User: The target is a DUF3489 domain-containing protein from Alphaproteobacteria.

Target sequence: MAKEPIVSALIKERRNVLARLRDHEAIVCDLKTTLSHMVATLFHLGYYPDGADAQKKPMAAGLFYQGELPRIILTLMRKNPDGLALRTIVEMVCQQKGWETDDTRFNRELRLKISRTLDRQRLKGVVEGVGNEPVGVWRIAPC

Starting antibody Fv: VH: EVQLVESGGGLVKPGGSLRLSCAASGYTLIFPYIHWVRQAPGKGLEWIGYIKYNTEKTHYNEKFKTRFTISVDKAKNSAYLQMNSLRAEDTAVYYCTRDHDNIWSIAYWGQGTLVTVSS VL: DIQMTQSPSSLSASVGDRVTITCRASEDVDGLLAWYQQKPGKVPKLLIYDASTLLTGVPSRFSGTGSGTDYTLTISSLQPEDVATYFCQQEVSPPFTFGQGTKLEIK

A model of the two together, with the target as the first chain:
């Protein structure tokens, strides 16, 4: 079995394909990061991605790659076990991403995106919310 | 709880100067915006400007930008409105305000301090 | 600057009436609009943000609607404690201008 030439060739090619897959995944990660910074910069300049300013668009699209936002939030919350208010989470995410923004549209869209992410994590039992909208504290749920 | 207490209002002659103080307590936010808003007697609300407390970045209504300056003293947990070259039309109650804990809308108001500009 | 025009400037209504107050912006404010209540002798109180979202503790008889340049505050059944002046404020760009106010009285 291990001596058959075709099996040895397939094992070698499989390793090559996996290495190429990892390389492409890294490129995708870098592009998503670049896109996130470009979208944030466009907000600071007063421009909307995806075309004309005459209609409202989903402005938070491209700010985070898949899985990035939940990871950032949970890392922040583990460092702050007493909990964090929603707006504090928003401001800390901005700090970690290197975003300086006083733009109210950007702040609204980011708050909405973070709030939706927290709701999904709450439904999974990972986090818990205390208090009512708009006053609320979020923390890691007890095991 | 968030509390804002204004002081320093009073009677001043046209052309004079006055500094309003706003003592703040009960903060739960790292990054509040402090706004100054005024209301002339029997009139509506007028936005003057804000300061972002932690960065001290300011933004002013252009109407006031040359005469009014907003500042903070983090050691005293206080904000200030310096008003120069005062005119009769600056007579108003001046409010120190702060944005909400979870959104950027103004939600906390001091009791206001009256400034009267009269010869 | 974005101008905010409220109508009517004043109004009288009876307890139980449906009351509507309108706010028009000179430019699109993208739903970044707040409503405030100022009772006589009191400081303003935030009722509604993002055009339609009630703060916790605000009675459900208050509602906000609108988009673009046209916004409306509605009190579904007026109560005696709703006597106040109501202000809208645009929050999209500085200066964050207020409407001139609408004075609401009970007949």
């Amino acid at each position: 079995m291990a001596k058959e030439p075709i099996v040895s060739a397939l094992i070698k090619e499989r390793r090559n394909v996996l290495a190429r897959l990892r390389d492409h995944e890294a490129i995708v990660c870098d592009l998503k990061t670049t896109l996130s910074h470009m979208v944030a910069t466009l907000f600071h300049l007063g421009y909307y991605p995806d075309g004309a300013d005459a209609q409202k668009k989903p402005m938070a699209a491209g700010l985070f790659y898949q899985g990035e936002l939940p990871r950032i939030i949970l890392t922040l919350m583990r460092k702050n076990p007493d909990g964090l208010a929603l707006r504090t989470i928003v401001e800390m995410v901005c700090q970690q991403k290197g975003w300086e923004t006083d733009d109210t549209r950007f702040n609204r869209e980011l708050r909405l995106k973070i709030s939706r992410t927290l709701d999904r994590q709450r439904l999974k039992g990972v986090v818990e919310g205390v208090g009512n909208e708009p006053v609320g504290v979020w923390r890691i749920a007890p095991c | 709880e968030v509390q804002l207490v204004e002081s320093g209002g009073g009677l001043v002659k046209p052309g004079g100067s006055l500094r309003l103080s706003c003592a703040a307590s009960g903060y739960t936010l790292i990054f509040p915006y402090i706004h100054w808003v005024r209301q002339a007697p029997g009139k509506g609300l007028e936005w003057i400007g804000y300061i972002k407390y932690n960065t001290e970045k300011t933004h002013y209504n252009e109407k006031f930008k040359t005469r009014f300056t907003i500042s903070v003293d983090k050691a005293k947990n206080s904000a200030y409105l310096q008003m120069n070259s005062l005119r009769a039309e600056d007579t108003a109650v001046y409010y120190c305000t702060r944005d909400h804990d979870n959104i950027w809308s103004i939600a906390y108001w001091g009791q206001g301090t009256l400034v009267t500009v009269s010869s | 600057d974005i101008q905010m025009t409220q109508s009517p400037s004043s109004l009288s209504a009876s307890v139980g009436d449906r009351v509507t107050i309108t706010c028009r912006a000179s430019e699109d404010v993208d739903g970044l609009l707040a409503w405030y209540q100022q009772k006589p002798g009191k400081v303003p109180k935030l009722l509604i943000y993002d055009a339609s979202t009630l703060l916790t503790g605000v009675p459900s008889r208050f509602s906000g609607t609108g988009s673009g340049t046209d916004y409306t505050l509605t009190i579904s059944s007026l109560q005696p404690e709703d006597v106040a002046t109501y202000f809208c404020q645009q929050e999209v760009s500085p200066p964050f201008t207020f409407g001139q106010g609408t004075k609401l009285e009970i007949k």

Model: Every structure and outcome here is a computed prediction, not a laboratory measurement.

User: Numbering each chain sequentially, heavy Pro32 grazes target Arg87, while light Val92 lies against target Arg105 and hydrogen-bonds through its backbone to Thr104. Does heavy p.Pro32Tyr + light p.Val92Leu reduce predicted affinity?

Model: No, it raises it, and this becomes the working design. Tyr32 rests against Arg87, while Leu92 only brushes Thr104 and Arg105. The aromatic contact may outweigh that loss, but neither substitution is isolated.

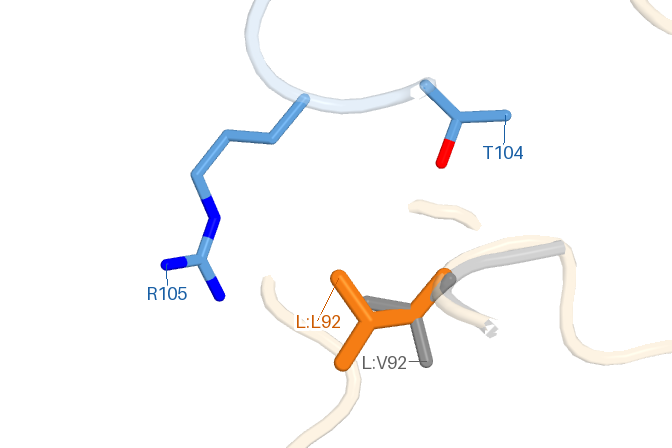
Light p.Val92Leu beside target Thr104 and Arg105, with the old side chain gray, the new orange and the target blue. Only one of the repeated predictions is pictured each time, with dashes for its possible hydrogen bonds; a bond that most other predictions lack is treated as absent in the text.

User: Heavy Asp99 forms a salt bridge with target Arg87; heavy Ala107 has no steady contact. Is heavy p.Asp99Ser + heavy p.Ala107Tyr predicted to be stronger, weaker or unchanged?

Model: Much weaker. Tyr107 reaches target Pro134, but Ser99 offers Arg87 only a hydrogen bond. The lost charge pairing is a plausible cause.

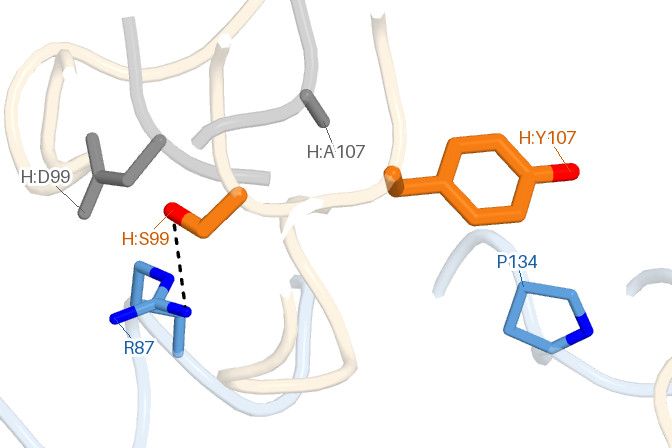
Heavy p.Asp99Ser + heavy p.Ala107Tyr with target Arg87 and Pro134.

User: Does heavy p.Ala107Tyr alone, replacing that idle alanine, make the modelled association less stable?

Model: No, stability is about the same, so the working design stays. Here the tyrosine finds no lasting contact either.

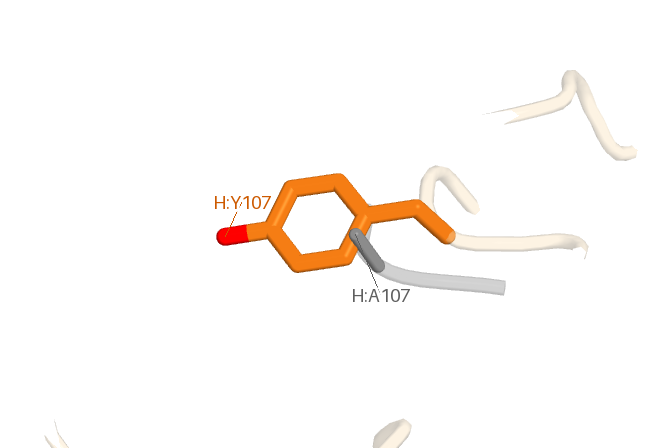
Heavy p.Ala107Tyr, with no target residue near enough to draw.

User: Suppose heavy p.Asp99Ser comes alone, replacing the acid paired with target Arg87. What happens?

Model: Predicted binding weakens sharply. Ser99 hydrogen-bonds to Arg87, and heavy Phe31 loses target Gln95. Serine suffices for the drop, probably because it leaves this arginine without an acidic partner on the binder.

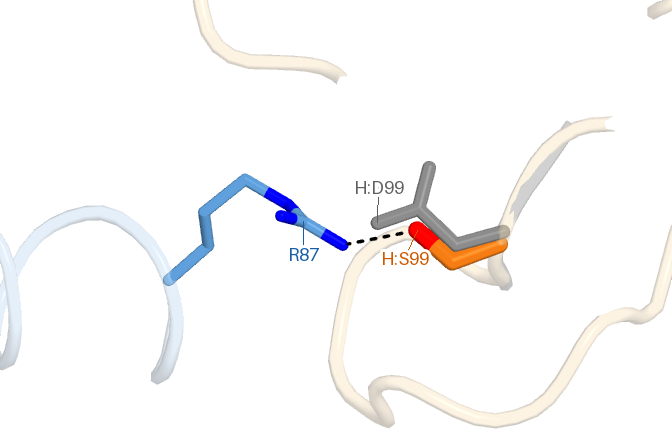
Heavy p.Asp99Ser beside target Arg87, with the old binder overlaid on the new pose.

User: Light Asp50, in CDR-L2, forms a salt bridge with target Arg111. After light p.Asp50Ser, is modelled binding more or less avid?

Model: Far less avid, it seems. Ser50 makes no steady contact, and heavy Ile103 also loses Arg111. A short, neutral side chain apparently cannot hold this arginine.

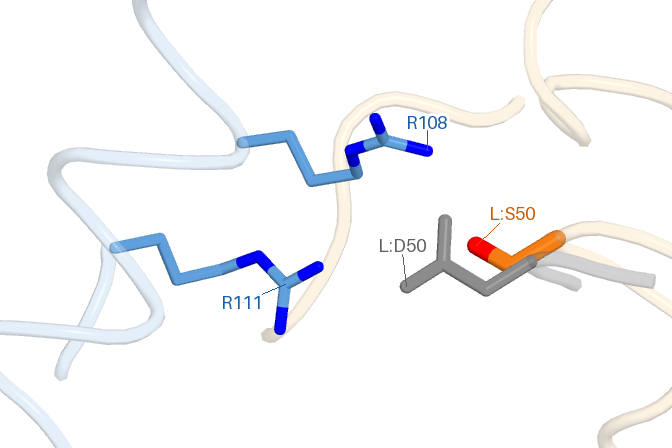
Light p.Asp50Ser with target Arg108 and Arg111.

User: Heavy Ile103 touches target Arg111 and hydrogen-bonds through its backbone to Arg87. Light Leu32 lies against target Thr104, Arg105 and Arg108. With heavy p.Ile103Val + light p.Leu32Arg, does predicted binding go down?

Model: Yes, steeply, and the binder cannot be placed reliably. Adding arginine among target arginines could cause repulsion, though the smaller valine may contribute.

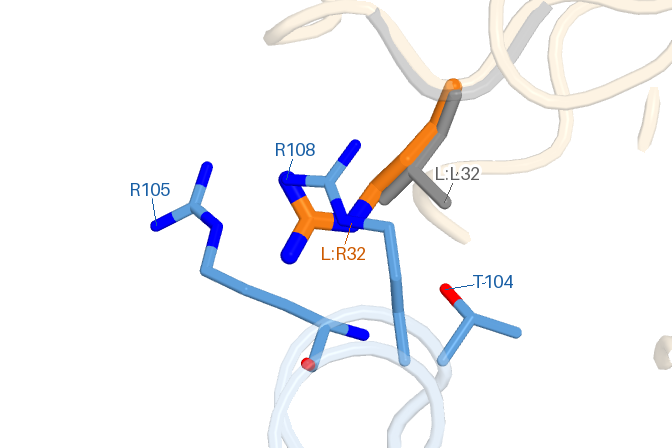
Light p.Leu32Arg with target Thr104, Arg105 and Arg108, the variant overlaid on the earlier pose.

User: Heavy Phe31 contacts target Arg87, Thr88, Glu91 and Gln95, and heavy Tyr33 hydrogen-bonds to target Asp102. Light Thr56 meets target Asn132 and Glu133; light Phe96 skims target Thr104. Does heavy p.Phe31Gln + heavy p.Tyr33Thr + light p.Thr56His + light p.Phe96Gln reduce predicted affinity?

Model: Yes, it does. Gln31 keeps only Thr88, and Thr33 just grazes Arg87. His56 retains its neighbors but loses a hydrogen bond to the Glu133 backbone, while Gln96 still skims Thr104. Losing aromatic coverage may matter, but no substitution can be singled out.

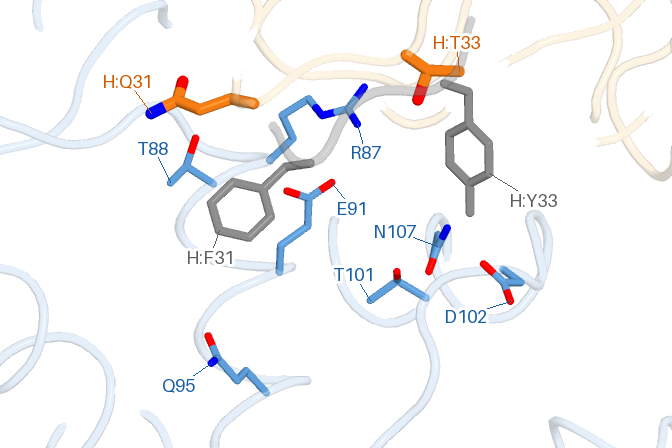
Heavy p.Phe31Gln + heavy p.Tyr33Thr amid target Arg87, Thr88, Glu91, Gln95 and Asp102.

User: Heavy Leu29 and Ala107 lack steady contacts, heavy Tyr33 bonds to target Asp102, and light Leu92 brushes target Thr104 and Arg105. Is heavy p.Leu29Ser + heavy p.Tyr33Asp + heavy p.Ala107Tyr + light p.Leu92Val stronger, weaker or unchanged?

Model: Stronger, by prediction, and it becomes the working design. Ser29 hydrogen-bonds to target Thr88, Asp33 forms a salt bridge with target Arg87, and Tyr107 meets target Pro134. Val92 regains its original contacts. Extra acid at Arg87 plausibly helps, though the credit belongs to the set.

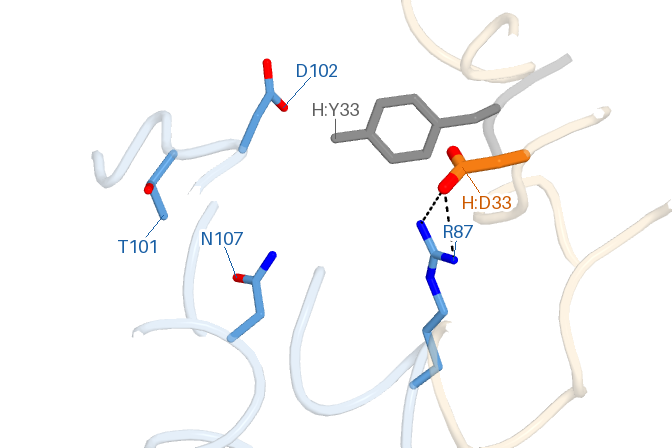
Heavy p.Tyr33Asp with target Arg87, Thr101, Asp102 and Asn107.

User: Light Asp30, in CDR-L1, forms salt bridges with target Arg105 and Arg108. Does light p.Asp30Gln make the modelled association less stable?

Model: Yes, it becomes less stable. Gln30 hydrogen-bonds to Arg105 but lets go of Arg108. A neutral amide seems only a partial stand-in for the charge.

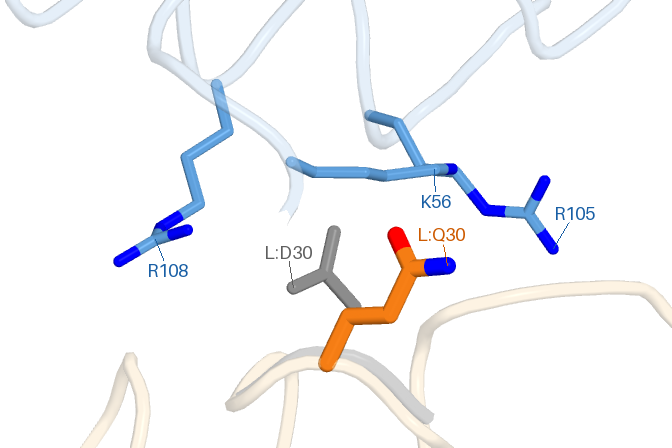
Light p.Asp30Gln with target Lys56, Arg105 and Arg108.

User: Suppose light p.Asp30Tyr replaces that same bridging aspartate. What happens?

Model: Binding is expected to weaken greatly. Tyr30 merely leans on target Arg105. Missing both the charge and glutamine's hydrogen bond may explain the larger loss.

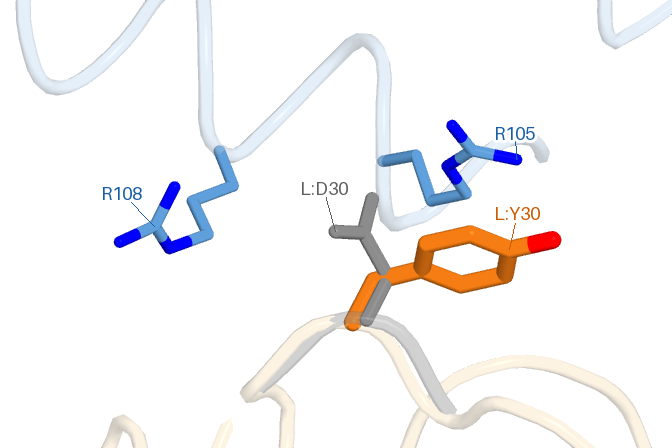
Light p.Asp30Tyr with target Arg105 and Arg108.

User: Heavy Ser29 bonds to target Thr88, and heavy Tyr107 touches target Pro134. Light Gly31 grazes target Arg108, and the light Glu91 backbone bonds to target Thr104. After heavy p.Ser29Ile + heavy p.Tyr107Glu + light p.Gly31Ser + light p.Glu91Asp, is modelled binding more or less avid?

Model: Much less avid, apparently. No dependable binding arrangement emerges, so contacts cannot reveal which substitution is responsible.

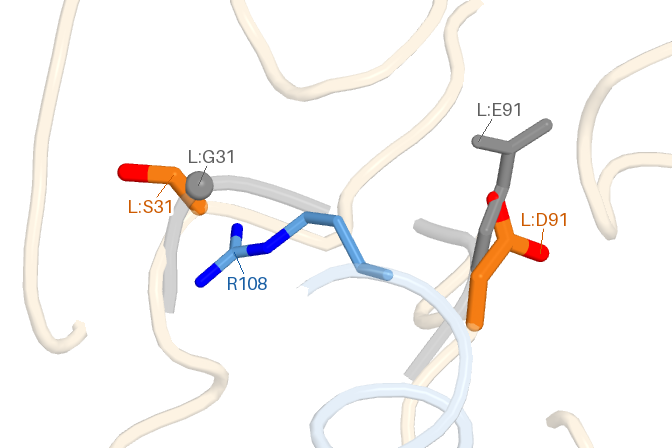
Light p.Glu91Asp + light p.Gly31Ser near target Arg108.

User: Heavy Trp104, in CDR-H3, nestles against target Arg87, Val90, Asn107 and Arg111, and light Asp30 bridges target Arg105 and Arg108. With heavy p.Trp104Tyr + light p.Asp30Arg, does predicted binding go down?

Model: Yes, a long way, and the binder shifts. Tyr104 touches Arg87, Arg108 and Arg111 but loses Val90 and Asn107. Arg30 pairs with target Asp53 and Glu109, yet sits near the like-charged Arg105. Both charge reversal and the smaller ring could hurt.

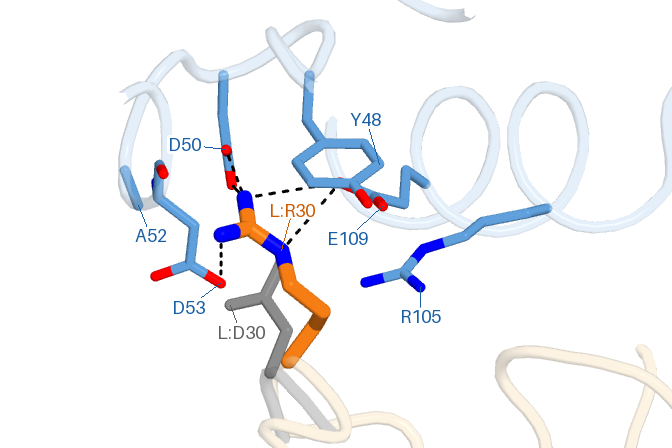
Light p.Asp30Arg near target Tyr48, Asp53, Arg105 and Glu109, with the old binder overlaid on the new pose.

User: Heavy Asp99 still forms its salt bridge with target Arg87. In the current working design, does heavy p.Asp99Ser reduce predicted affinity?

Model: No, it raises it, and this becomes the working design. Ser99 hydrogen-bonds to Arg87, and heavy Asn102 gains bonds to the backbones of target Arg87 and Val135 while losing one to Pro134. The likely difference from before is heavy Asp33: with it supplying the charge, another acid may be redundant or repel it.

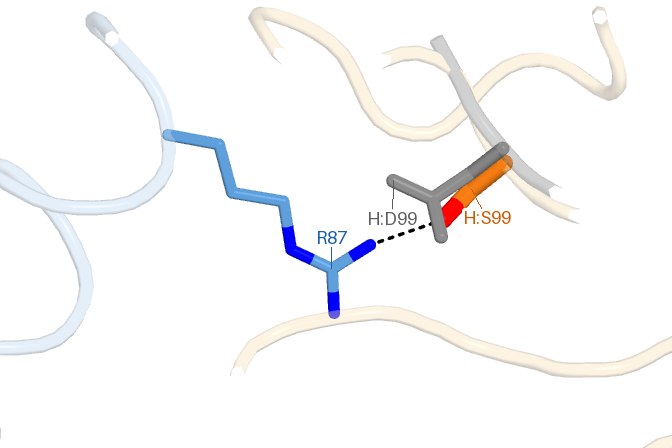
Heavy p.Asp99Ser beside target Arg87.

User: Neither heavy Ile30 nor light Ser52 steadily touches the target. Is heavy p.Ile30Glu + light p.Ser52Thr stronger, weaker or unchanged?

Model: Essentially no change is predicted, and neither is kept. The new side chains also stay clear of the target, which probably explains it.

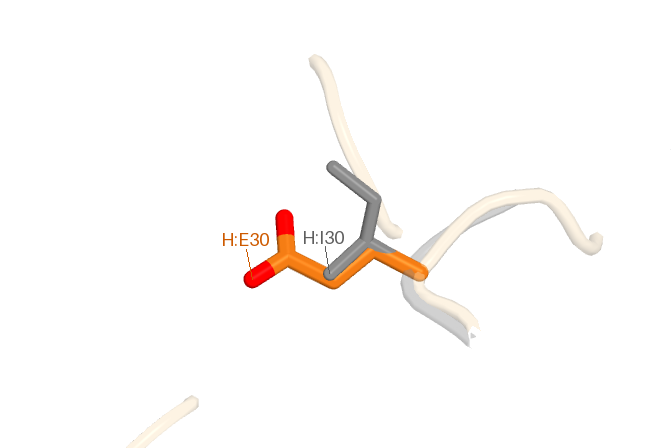
Heavy p.Ile30Glu, with no target residue within drawing range.

User: Light Pro94, like heavy Ile30, has no stable contact. Does heavy p.Ile30Glu + light p.Pro94Lys make the modelled association less stable?

Model: No, it is about as stable, and the working design stands. Glu30 remains idle, while Lys94 hydrogen-bonds to the backbone of target Asp102. The contacts don't explain why that brings no gain.

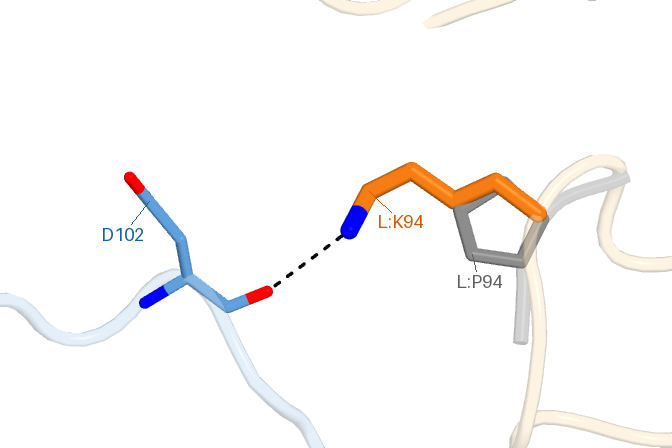
Light p.Pro94Lys beside target Asp102.

User: Heavy Tyr32 now just grazes target Arg87, heavy Lys57 bridges target Glu100 and Asp102, and heavy Trp104 covers target Arg87, Val90, Glu91 and Asn107. Light Leu55 skims target Glu133 and Pro134. Suppose we introduce heavy p.Tyr32Gln + heavy p.Lys57Asn + heavy p.Trp104Tyr + light p.Leu55Lys?

Model: Predicted binding weakens markedly, and the binder moves. Gln32 and Asn57 hold no steady contacts, Tyr104 touches only Arg87 and Arg111, and Lys55 just brushes Glu133. Lost salt bridges and reduced ring coverage are plausible causes, but cannot be separated.

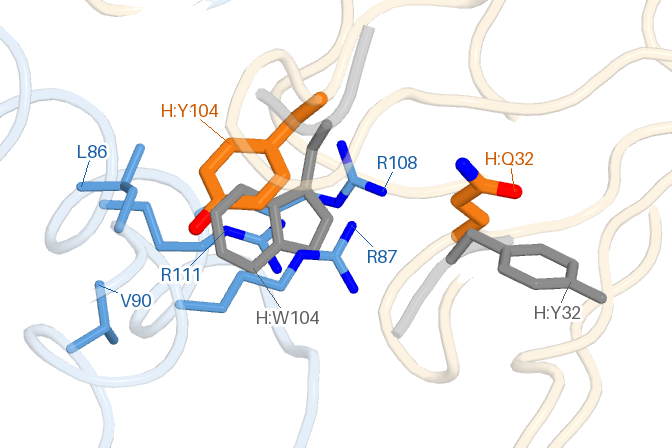
Heavy p.Trp104Tyr + heavy p.Tyr32Gln near target Leu86, Arg87, Val90, Arg108 and Arg111, with the old binder overlaid on the new pose.

User: Which design is best overall, and what does this target want?

Model: The best carries heavy p.Leu29Ser + p.Pro32Tyr + p.Tyr33Asp + p.Asp99Ser + p.Ala107Tyr, with the original light chain. It is predicted to bind far better than the start, through a confidently modelled interface.

Final sequences: VH: EVQLVESGGGLVKPGGSLRLSCAASGYTSIFYDIHWVRQAPGKGLEWIGYIKYNTEKTHYNEKFKTRFTISVDKAKNSAYLQMNSLRAEDTAVYYCTRSHDNIWSIYYWGQGTLVTVSS VL: DIQMTQSPSSLSASVGDRVTITCRASEDVDGLLAWYQQKPGKVPKLLIYDASTLLTGVPSRFSGTGSGTDYTLTISSLQPEDVATYFCQQEVSPPFTFGQGTKLEIK

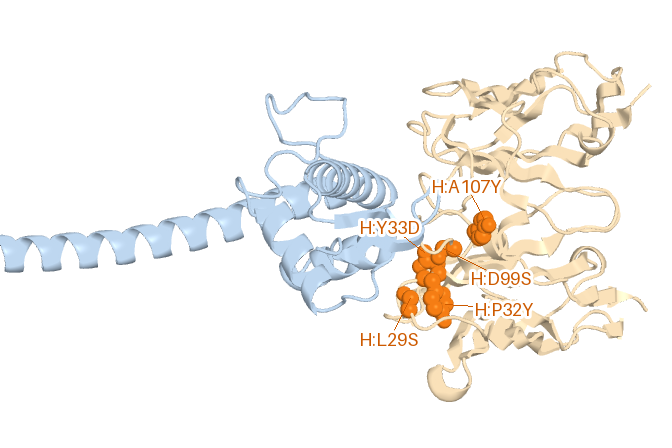
The whole final complex, target pale blue and binder pale orange, with side chains that differ from the start as orange spheres.

The predictions favor acids facing the target's helical arginines: light Asp30 for Arg105 and Arg108, light Asp50 for Arg111, and heavy Asp33 for Arg87. Serine is favored at heavy 99 only in the design carrying Asp33.

They also favor keeping large nonpolar side chains against those helices, namely heavy Phe31, Ile103 and Trp104 and light Leu32, along with heavy Lys57 facing the acidic loop at target Glu100 and Asp102. That evidence is softer, since these change only in combinations. Heavy Asn102 and light Thr56 and Val92 complete the interface with hydrogen bonds involving backbone atoms.

The predictions disfavor leaving those arginines without an acidic partner and, more tentatively, placing positive charge at light 30 or 32 or shrinking heavy Trp104.